A glutamate on a short helix marks this site, offering its charged side chain beside a strand of small, nonpolar residues. It belongs to the ferredoxin subunit of a benzene 1,2-dioxygenase system from the Terrabacteria group.

The target sequence is: MIEHPVKVAELSELEPGAAVVIPPEVSGHSGPIALFNTDGGFRAVEDLCTHLGASLAKSRVEGNEVDCWLHHGRFCLDTGKATKYPAREQLATFPVEVRGTAVWLLP

The binder is a 124-residue nanobody that starts as: QVQLVETGGGLVQPGGSLRLSCTASGFTFSDYGMNWVRQAPGKGLEWLSLISRKGAIISYADSVKGRFTISRDNAKNTLYLQMNSLQPDDTAVYFCARGIRGIYVPSLDFLDHWGQGTQVTVSS

Predicted complex (target, then binder):
Amino acid sequence: MIEHPVKVAELSELEPGAAVVIPPEVSGHSGPIALFNTDGGFRAVEDLCTHLGASLAKSRVEGNEVDCWLHHGRFCLDTGKATKYPAREQLATFPVEVRGTAVWLLP
Amino acid sequence: QVQLVETGGGLVQPGGSLRLSCTASGFTFSDYGMNWVRQAPGKGLEWLSLISRKGAIISYADSVKGRFTISRDNAKNTLYLQMNSLQPDDTAVYFCARGIRGIYVPSLDFLDHWGQGTQVTVSS
Repeated sequence: MIEHPVKVAELSELEPGAAVVIPPEVSGHSGPIALFNTDGGFRAVEDLCTHLGASLAKSRVEGNEVDCWLHHGRFCLDTGKATKYPAREQLATFPVEVRGTAVWLLP
Repeated sequence: QVQLVETGGGLVQPGGSLRLSCTASGFTFSDYGMNWVRQAPGKGLEWLSLISRKGAIISYADSVKGRFTISRDNAKNTLYLQMNSLQPDDTAVYFCARGIRGIYVPSLDFLDHWGQGTQVTVSS
């Protein structure tokens, strides 16, 4: 459980198209978090796909969706909702803010 | 021509420590995340750790967490791995590997250049 804002990166390290896995010991969340720098800004979701547990940070992002590299289901990065079969269950999402030169993950 | 050269391997007793170095050339070192990977005798490759281009993002495999410390010195184009509390199971060839720019994921899939490796042997 994320209990307070946590710095997860320097902004200059996260170019457009960047992908990061934030480990639980950094975020305080029970599992890894995938952070993407998308065309619409930073998005953070649970890293493990709800279908087969594949890391979404390894997957292709198109617009505001991520296409799981293993089963090719899709999730909306804004809401966590499944948008293409075989994805079905919603991912948790996490607010992200840029504060000065740093990228922060929020409770 | 990208070059990564590992040094600092050797023979060490169980419980001992070693510090590995990886000197980079042929590219702008400070633009890339860097990784350590190992291959034990008769085993596949095991991803160990990554550090982002400026060091703000650091990750470790569970097998080495708490015992190994990754660091980098961008002014010296050098990546480091401090290995403490070494055990026989840590015996392996250790590789320095460059990550794809902007990708900081604990995976072998995003490593585009590799060093030749340095042997670490933990034996009594």

All structures and binding outcomes here are computed, not measured. Numbering runs sequentially along each chain, without an antibody scheme.

That glutamate is the target's Glu13, and the binder's CDR2 loop gathers around it. CDR3 pairs backbone to backbone with the target strand at Ala19 and Val21, and also reaches the target's Glu15 and Lys58. Each round mutates the working design, meaning the best binder so far.

What's your call on Lys54→Ala/Pro106→Ile: keep, cut or indifferent? Lys54 hydrogen-bonds to the target's Ser12 and Glu13, while Pro106 rests on its Val21. Cut: predicted binding is far worse, and no reliable complex emerges. Either mutation could be responsible.

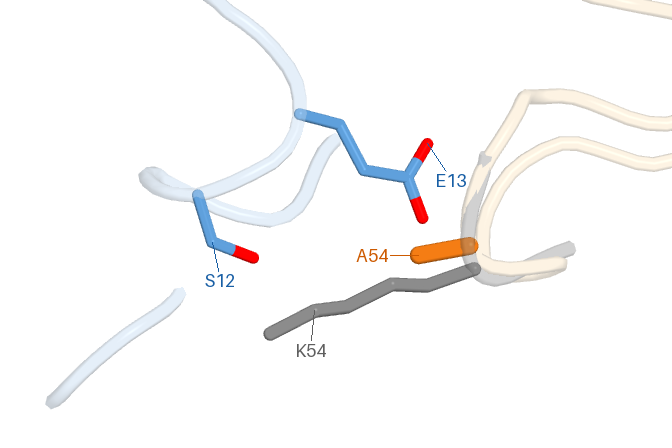
Lys54→Ala, with the old side chain in gray, the new one in orange and target residues Ser12 and Glu13 in blue. In every panel, a dashed line is a polar contact in that particular model; the text goes by what most predictions agree on, which may be fewer bonds.

Is the effect of Val105→Ile on affinity positive, negative or null? Val105 sits against the target's Ala19, Val21, Ala57 and Lys58. About null, as modelled, so the working design stays. Isoleucine covers the same patch, and the binder's Ser107 stops packing against Lys58.

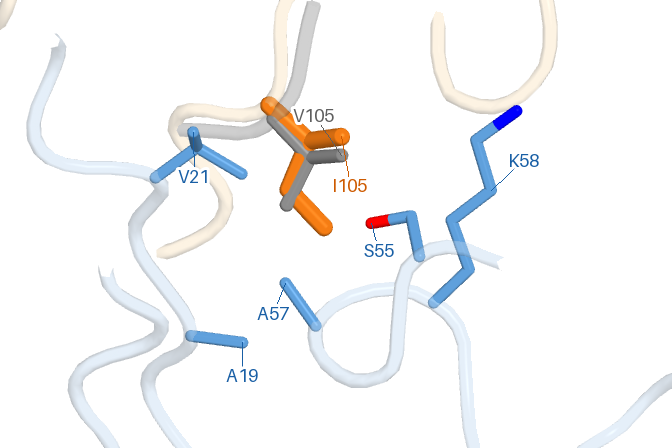
Val105→Ile among target residues Ala19, Val21, Ala57 and Lys58.

Should Gly102→Asn/Val105→Ile leave binding intact, or change it? Gly102 makes only a backbone hydrogen bond to the target's Ala19, and Val105 occupies the patch just described. The prediction changes for the better, and both mutations carry forward. Asn102 keeps that bond, adds hydrogen bonds to the backbone of the target's Glu15 and Pro16, and lies against Glu15 and Ala18. Since Ile105 alone is neutral, asparagine probably supplies the gain.

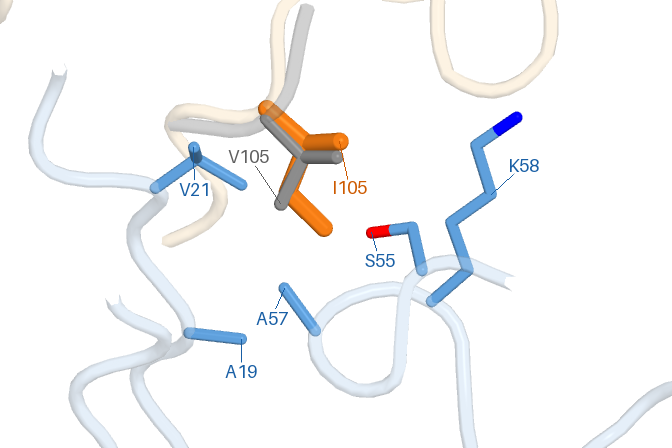
Val105→Ile beside the target's Ala19, Val21, Ala57 and Lys58.

What would you expect from Asn102→Ile/Tyr104→Ile? Asn102 holds the target's Glu15–Pro16 loop. Tyr104 hydrogen-bonds to the target backbone at Glu13, Ala19 and Val21, and leans on Leu14 and Val20. Expect much weaker binding, with no dependable pose, so the pair is dropped. Isoleucine side chains cannot hydrogen-bond, which may matter at either position.

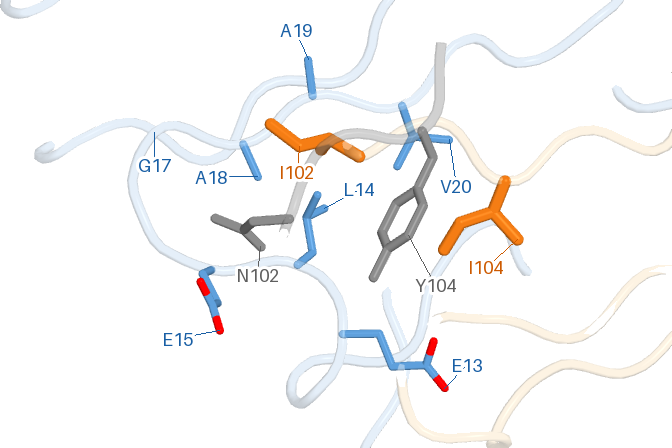
Asn102→Ile/Tyr104→Ile with target residues Glu13, Leu14, Glu15, Ala18, Ala19 and Val20.

Where does Gly55→Arg/Ser107→Lys belong: stronger binder, weaker binder or no change? Gly55 grazes the target's Glu13, and Ser107 now hydrogen-bonds to its Lys58. Predicted much weaker, with no convincing fit, and set aside. Arginine may crowd CDR2, or the new lysine may repel Lys58.

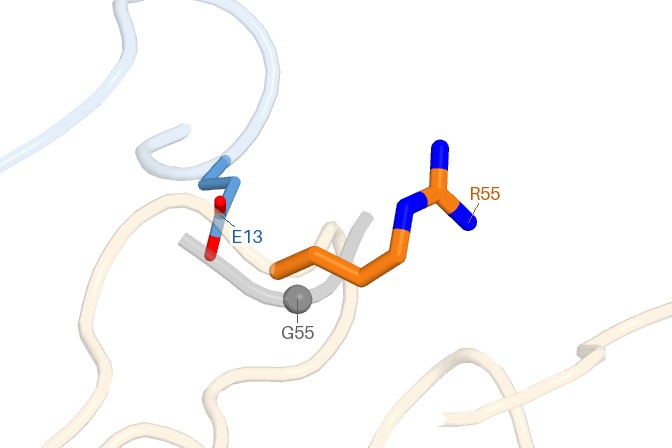
Gly55→Arg next to the target's Glu13.

Would you keep Asn102→Tyr/Ser107→Asp, cut it or shrug? The old side chains hydrogen-bond to the target's Glu15–Pro16 backbone and Lys58, respectively. Cut: modelled binding falls sharply. Tyr102 still touches Glu15 and Ala18 but loses the bonds to the loop. Asp107 gains a salt bridge to Lys58 as the binder's Asp109 loses its own, and the binder's Arg101 gives up its bridge to Glu15. The new charge pair seems too little to cover those losses.

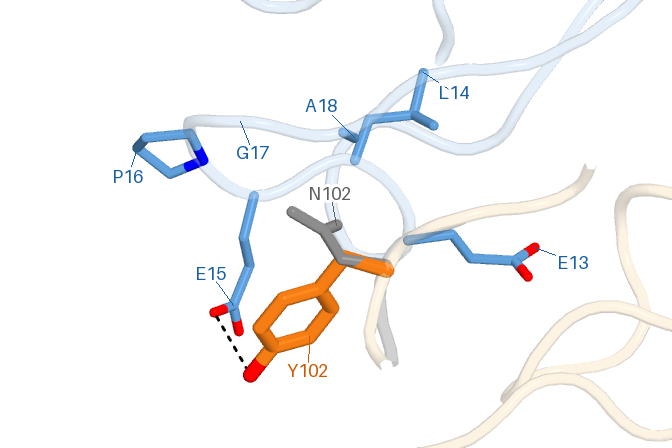
Asn102→Tyr along the target stretch from Glu13 to Ala18.

Is Ala56→Arg/Ile58→Val positive, negative or null for affinity? Ala56 touches the target's Ala9 and Glu10 and bonds through its backbone to Glu13, while Ile58 only brushes the target's Pro23. Negative in the prediction, so neither is kept. Arg56 contacts Ala9 and hydrogen-bonds to the backbone of the target's Lys7. It also brings its positive charge near that lysine's, a plausible cost, though Val58 may contribute.

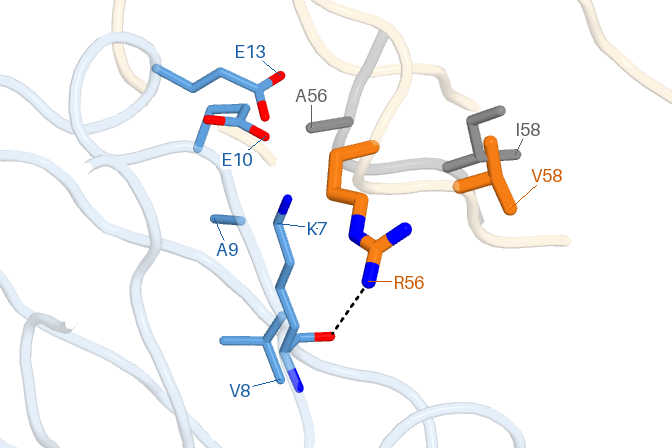
Ala56→Arg/Ile58→Val with target residues Lys7, Ala9, Glu10 and Glu13.

Will Pro106→Leu preserve binding or shift it? Pro106 lies against the target's Val21. Computed binding shifts far downward, with no trustworthy pose, so proline stays. Leucine is also nonpolar, which suggests that proline's ring matters for shaping CDR3. That could explain the earlier result with Ile106 too.

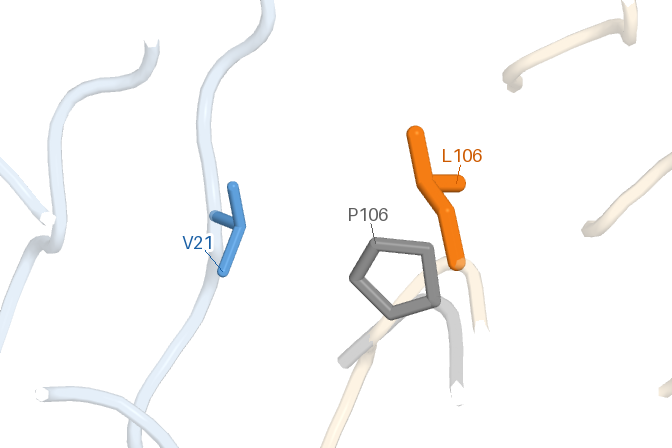
Pro106→Leu beside the target's Val21.

What should happen with Ile103→Tyr? In the working design, Ile103 rests on the target's Ala19. Expect stronger binding, and tyrosine carries forward. It rests on the same alanine, while the binder's Gly55 regains a backbone hydrogen bond to the target's Glu13. The ring may help the loops settle, but its own contacts don't explain the gain.

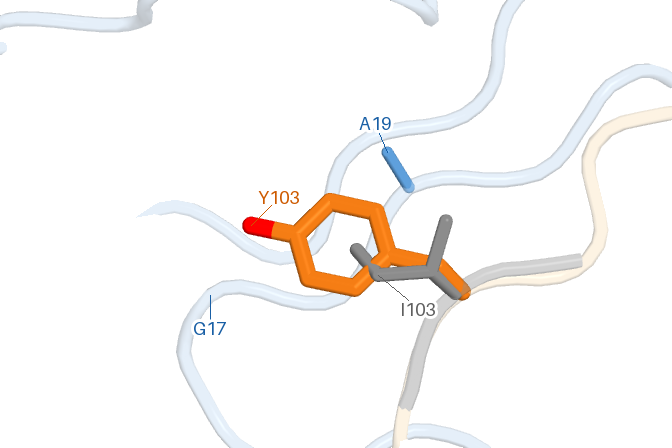
Ile103→Tyr with target residues Gly17 and Ala19.

Which bin takes Gly55→Asn/Asn102→Asp: stronger, weaker or unchanged? Gly55 has its restored bond to the target's Glu13, and Asn102 grips the Glu15–Pro16 loop. Far weaker by prediction, with no credible complex, so both are discarded. Aspartate lacks asparagine's hydrogen-bond donor and would put negative charge near Glu15, though losing glycine's flexibility could also hurt.

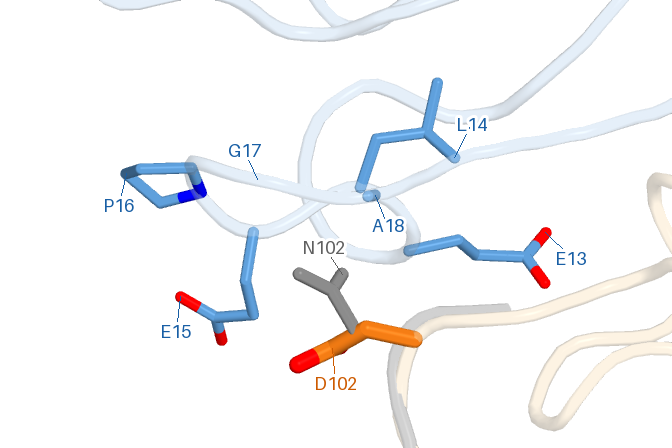
Asn102→Asp beside the target segment from Glu13 to Ala18.

Keep, cut or indifferent for Lys54→Leu/Ile57→Leu? Lys54 bonds to the target's Ser12 and Glu13, and Ile57 presses on its Ala9 and Val20. Keep: predicted binding improves, and both join the working design. Leu54 gives up the Ser12 bond, retains its backbone bond to Glu13, and lies along the target's Glu10 and Glu13. Leu57 only skims the surface. Elsewhere, the binder's Arg53 loses a salt bridge to the target's Glu15, and its Ala56 loses the bond to Glu13. These contacts don't readily account for the improvement, and neither leucine can claim it alone.

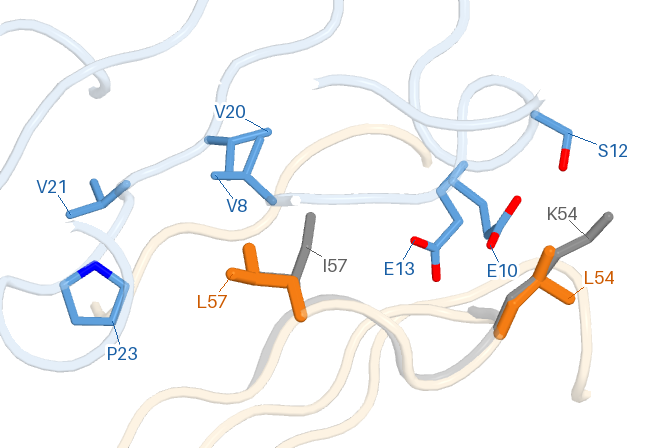
Lys54→Leu/Ile57→Leu among target residues Val8, Glu10, Ser12, Glu13, Val20, Val21 and Pro23.

Does Leu54→Gly/Asn102→Gly have a positive, negative or null effect? Leu54 lies on the target's Glu10 and Glu13, while Asn102 bonds to its Glu15–Pro16 loop. Negative for modelled affinity, so the working design stands. The glycines keep their backbone bonds to the target's Glu13 and Ala19, and nearby CDR2 contacts rearrange. The missing side-chain contacts are the likely cost.

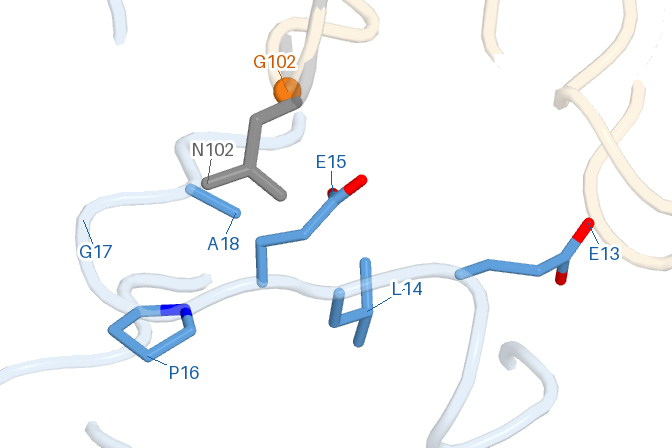
Asn102→Gly with target residues Glu13 through Ala18.

Should binding hold steady under Leu57→Lys, or move? Leu57 makes glancing contact with the target's Val8, Glu13, Val20, Val21 and Pro23. It moves, and the prediction is far worse, with no reliable placement. Leucine stays. This mostly nonpolar surface probably offers a charged amine little in exchange for the water it must shed.

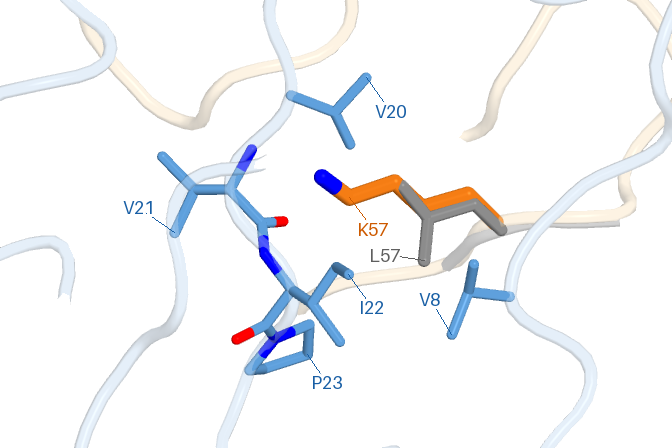
Leu57→Lys, laid onto the earlier design's pose, near target residues Val8, Val20, Val21 and Pro23.

What do you expect of Ala56→Asn/Arg101→Tyr? Ala56 touches the target's Ala9, and Arg101 forms a salt bridge with its Glu15. Expect a large loss of binding, with no settled pose, so neither is retained. Tyrosine cannot replace the charge pair, and position 56 may prefer a small residue, but the two effects can't be separated.

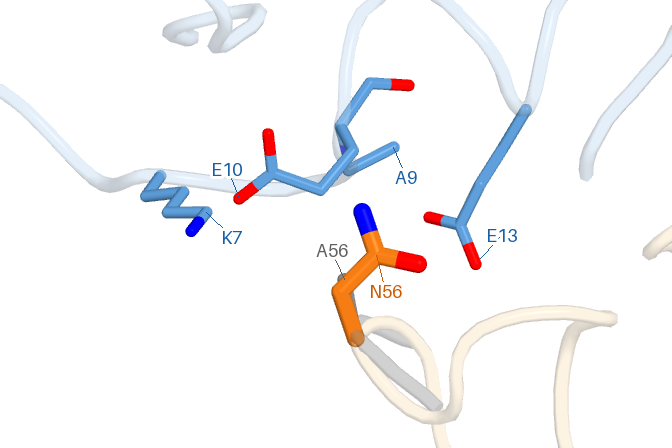
Ala56→Asn, overlaid on the earlier design's pose, with target residues Lys7, Ala9, Glu10 and Glu13.

How would you sort Tyr104→Glu/Ser107→Gln: stronger, weaker or no change? Tyr104 nestles against the target's Glu13, Leu14 and Val20, and Ser107 hydrogen-bonds to its Lys58. Much weaker as computed, with no convincing complex, and the pair is rejected. Trading an aromatic ring for an acid beside Glu13 looks costly, though glutamine may share the blame.

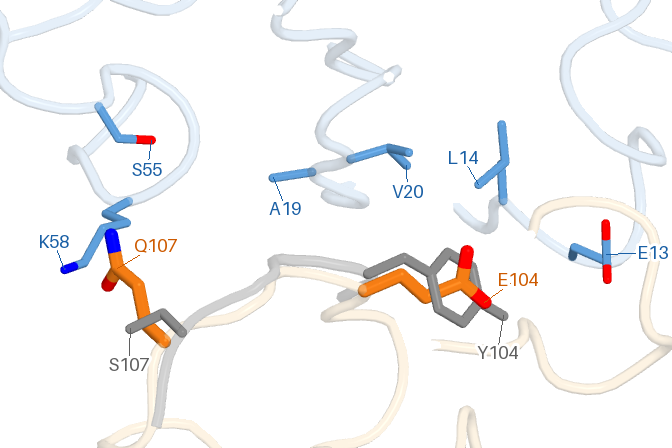
Tyr104→Glu/Ser107→Gln, placed on the earlier design's pose, with target residues Glu13, Leu14, Val20 and Lys58.

Is Ile105→Glu one to keep, cut or shrug at? Ile105 spans the target's Ala19, Val21, Ala57 and Lys58. Cut: predicted binding drops steeply, and the pose becomes uncertain. Although Lys58 offers an opposite charge, the rest of the patch is nonpolar and probably accommodates a carboxylate poorly.

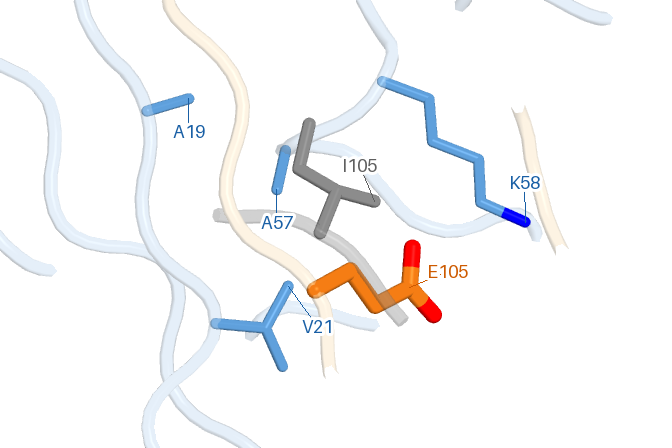
Ile105→Glu among target residues Ala19, Val21, Ala57 and Lys58.

Positive, negative or null for Leu54→Gly/Ile105→Pro? Leu54 covers the target's Glu10 and Glu13, and Ile105 fills the patch around its Val21. Strongly negative for predicted affinity, with no dependable fit, so both are dropped. Gly54 appeared earlier in a milder loss, which casts suspicion on proline. Its ring could distort the backbone next to where CDR3 pairs with the target strand.

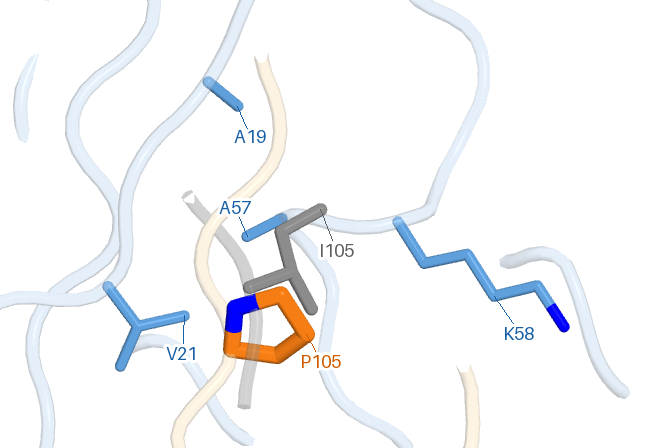
Ile105→Pro facing the target's Ala19, Val21, Ala57 and Lys58.

Would Leu57→Tyr/Asn102→Phe leave binding as it is, or alter it? Leu57 skims the area around the target's Val20, and Asn102 bonds to its Glu15–Pro16 loop. Modelled binding becomes much worse, with no clear pose, and neither mutation survives. Phenylalanine cannot make the amide's hydrogen bonds, and either ring may be too bulky.

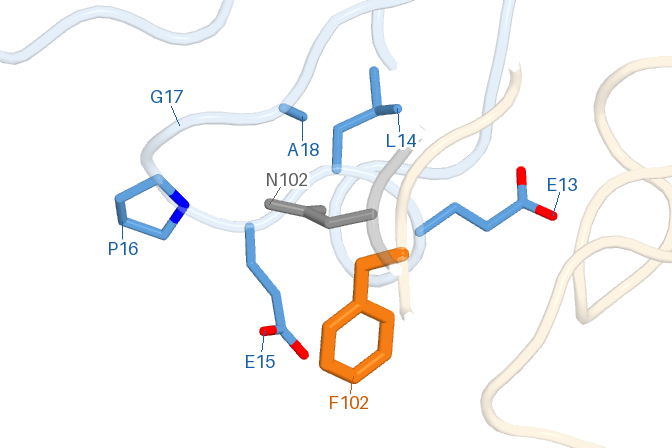
Asn102→Phe, superimposed on the earlier design's pose, beside target residues Glu13 through Ala18.

What would you expect from Asn102→Gly alone? Asn102 bonds to the target backbone at Glu15, Pro16 and Ala19, and touches Glu15 and Ala18. Expect weaker binding, so asparagine stays. Glycine merely brushes Ala18 and Ala19. This isolates the asparagine's contribution and supports the idea that its side chain helps fasten CDR3 to the loop.

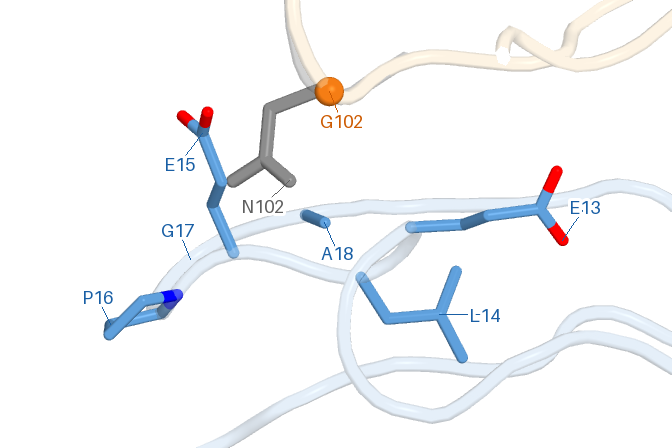
Asn102→Gly alongside the target's Glu13 through Ala18.

The best design overall carries Lys54→Leu/Ile57→Leu/Gly102→Asn/Ile103→Tyr/Val105→Ile. It is predicted to bind far better than the starting nanobody, and its interface is modelled with confidence.

Its sequence is: QVQLVETGGGLVQPGGSLRLSCTASGFTFSDYGMNWVRQAPGKGLEWLSLISRLGALISYADSVKGRFTISRDNAKNTLYLQMNSLQPDDTAVYFCARGIRNYYIPSLDFLDHWGQGTQVTVSS

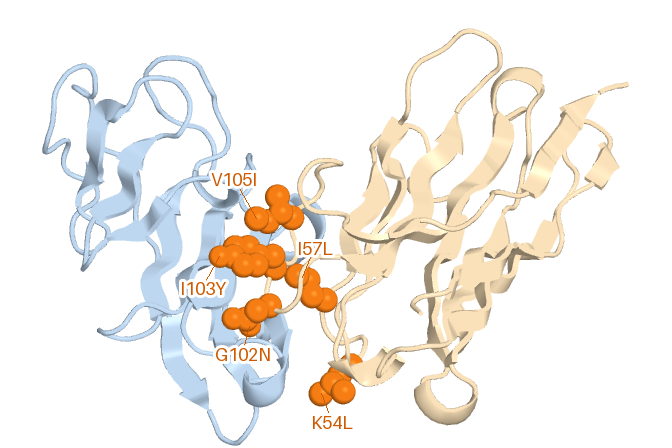
The whole final complex, with the target in pale blue, the binder in pale orange and side chains that differ from the start as orange spheres.

The predictions favor a binder whose CDR3 pairs with the target strand at Ala19 and Val21. Binder position 102 does best with asparagine, a neutral amide that reaches the neighboring loop's backbone. Tyrosine beats isoleucine at 103, and Tyr104 combines ring packing with hydrogen bonding, though it is never mutated alone. Position 105 suits a branched, nonpolar valine or isoleucine, followed by proline at 106. Around this core, the binder's Arg101, Asp109 and framework Lys65 meet opposite charges on the target's Glu15, Lys58 and Glu25.

In CDR2, the favored arrangement holds the target's Glu13 through the binder's Ser52 and the backbone of positions 54 and 55. Leucines at 54 and 57 help as a pair, with small residues between them.

The clearest things to avoid are lysine at binder position 57 and glutamate at 105, which both put charge on mostly nonpolar surfaces, along with leucine at 106 and glycine at 102. Paired mutations also argue, less firmly, against bulky or acidic residues at 102, larger ones at 55 and 56, replacing Tyr104, and adding positive charge near the target's Lys7 or Lys58.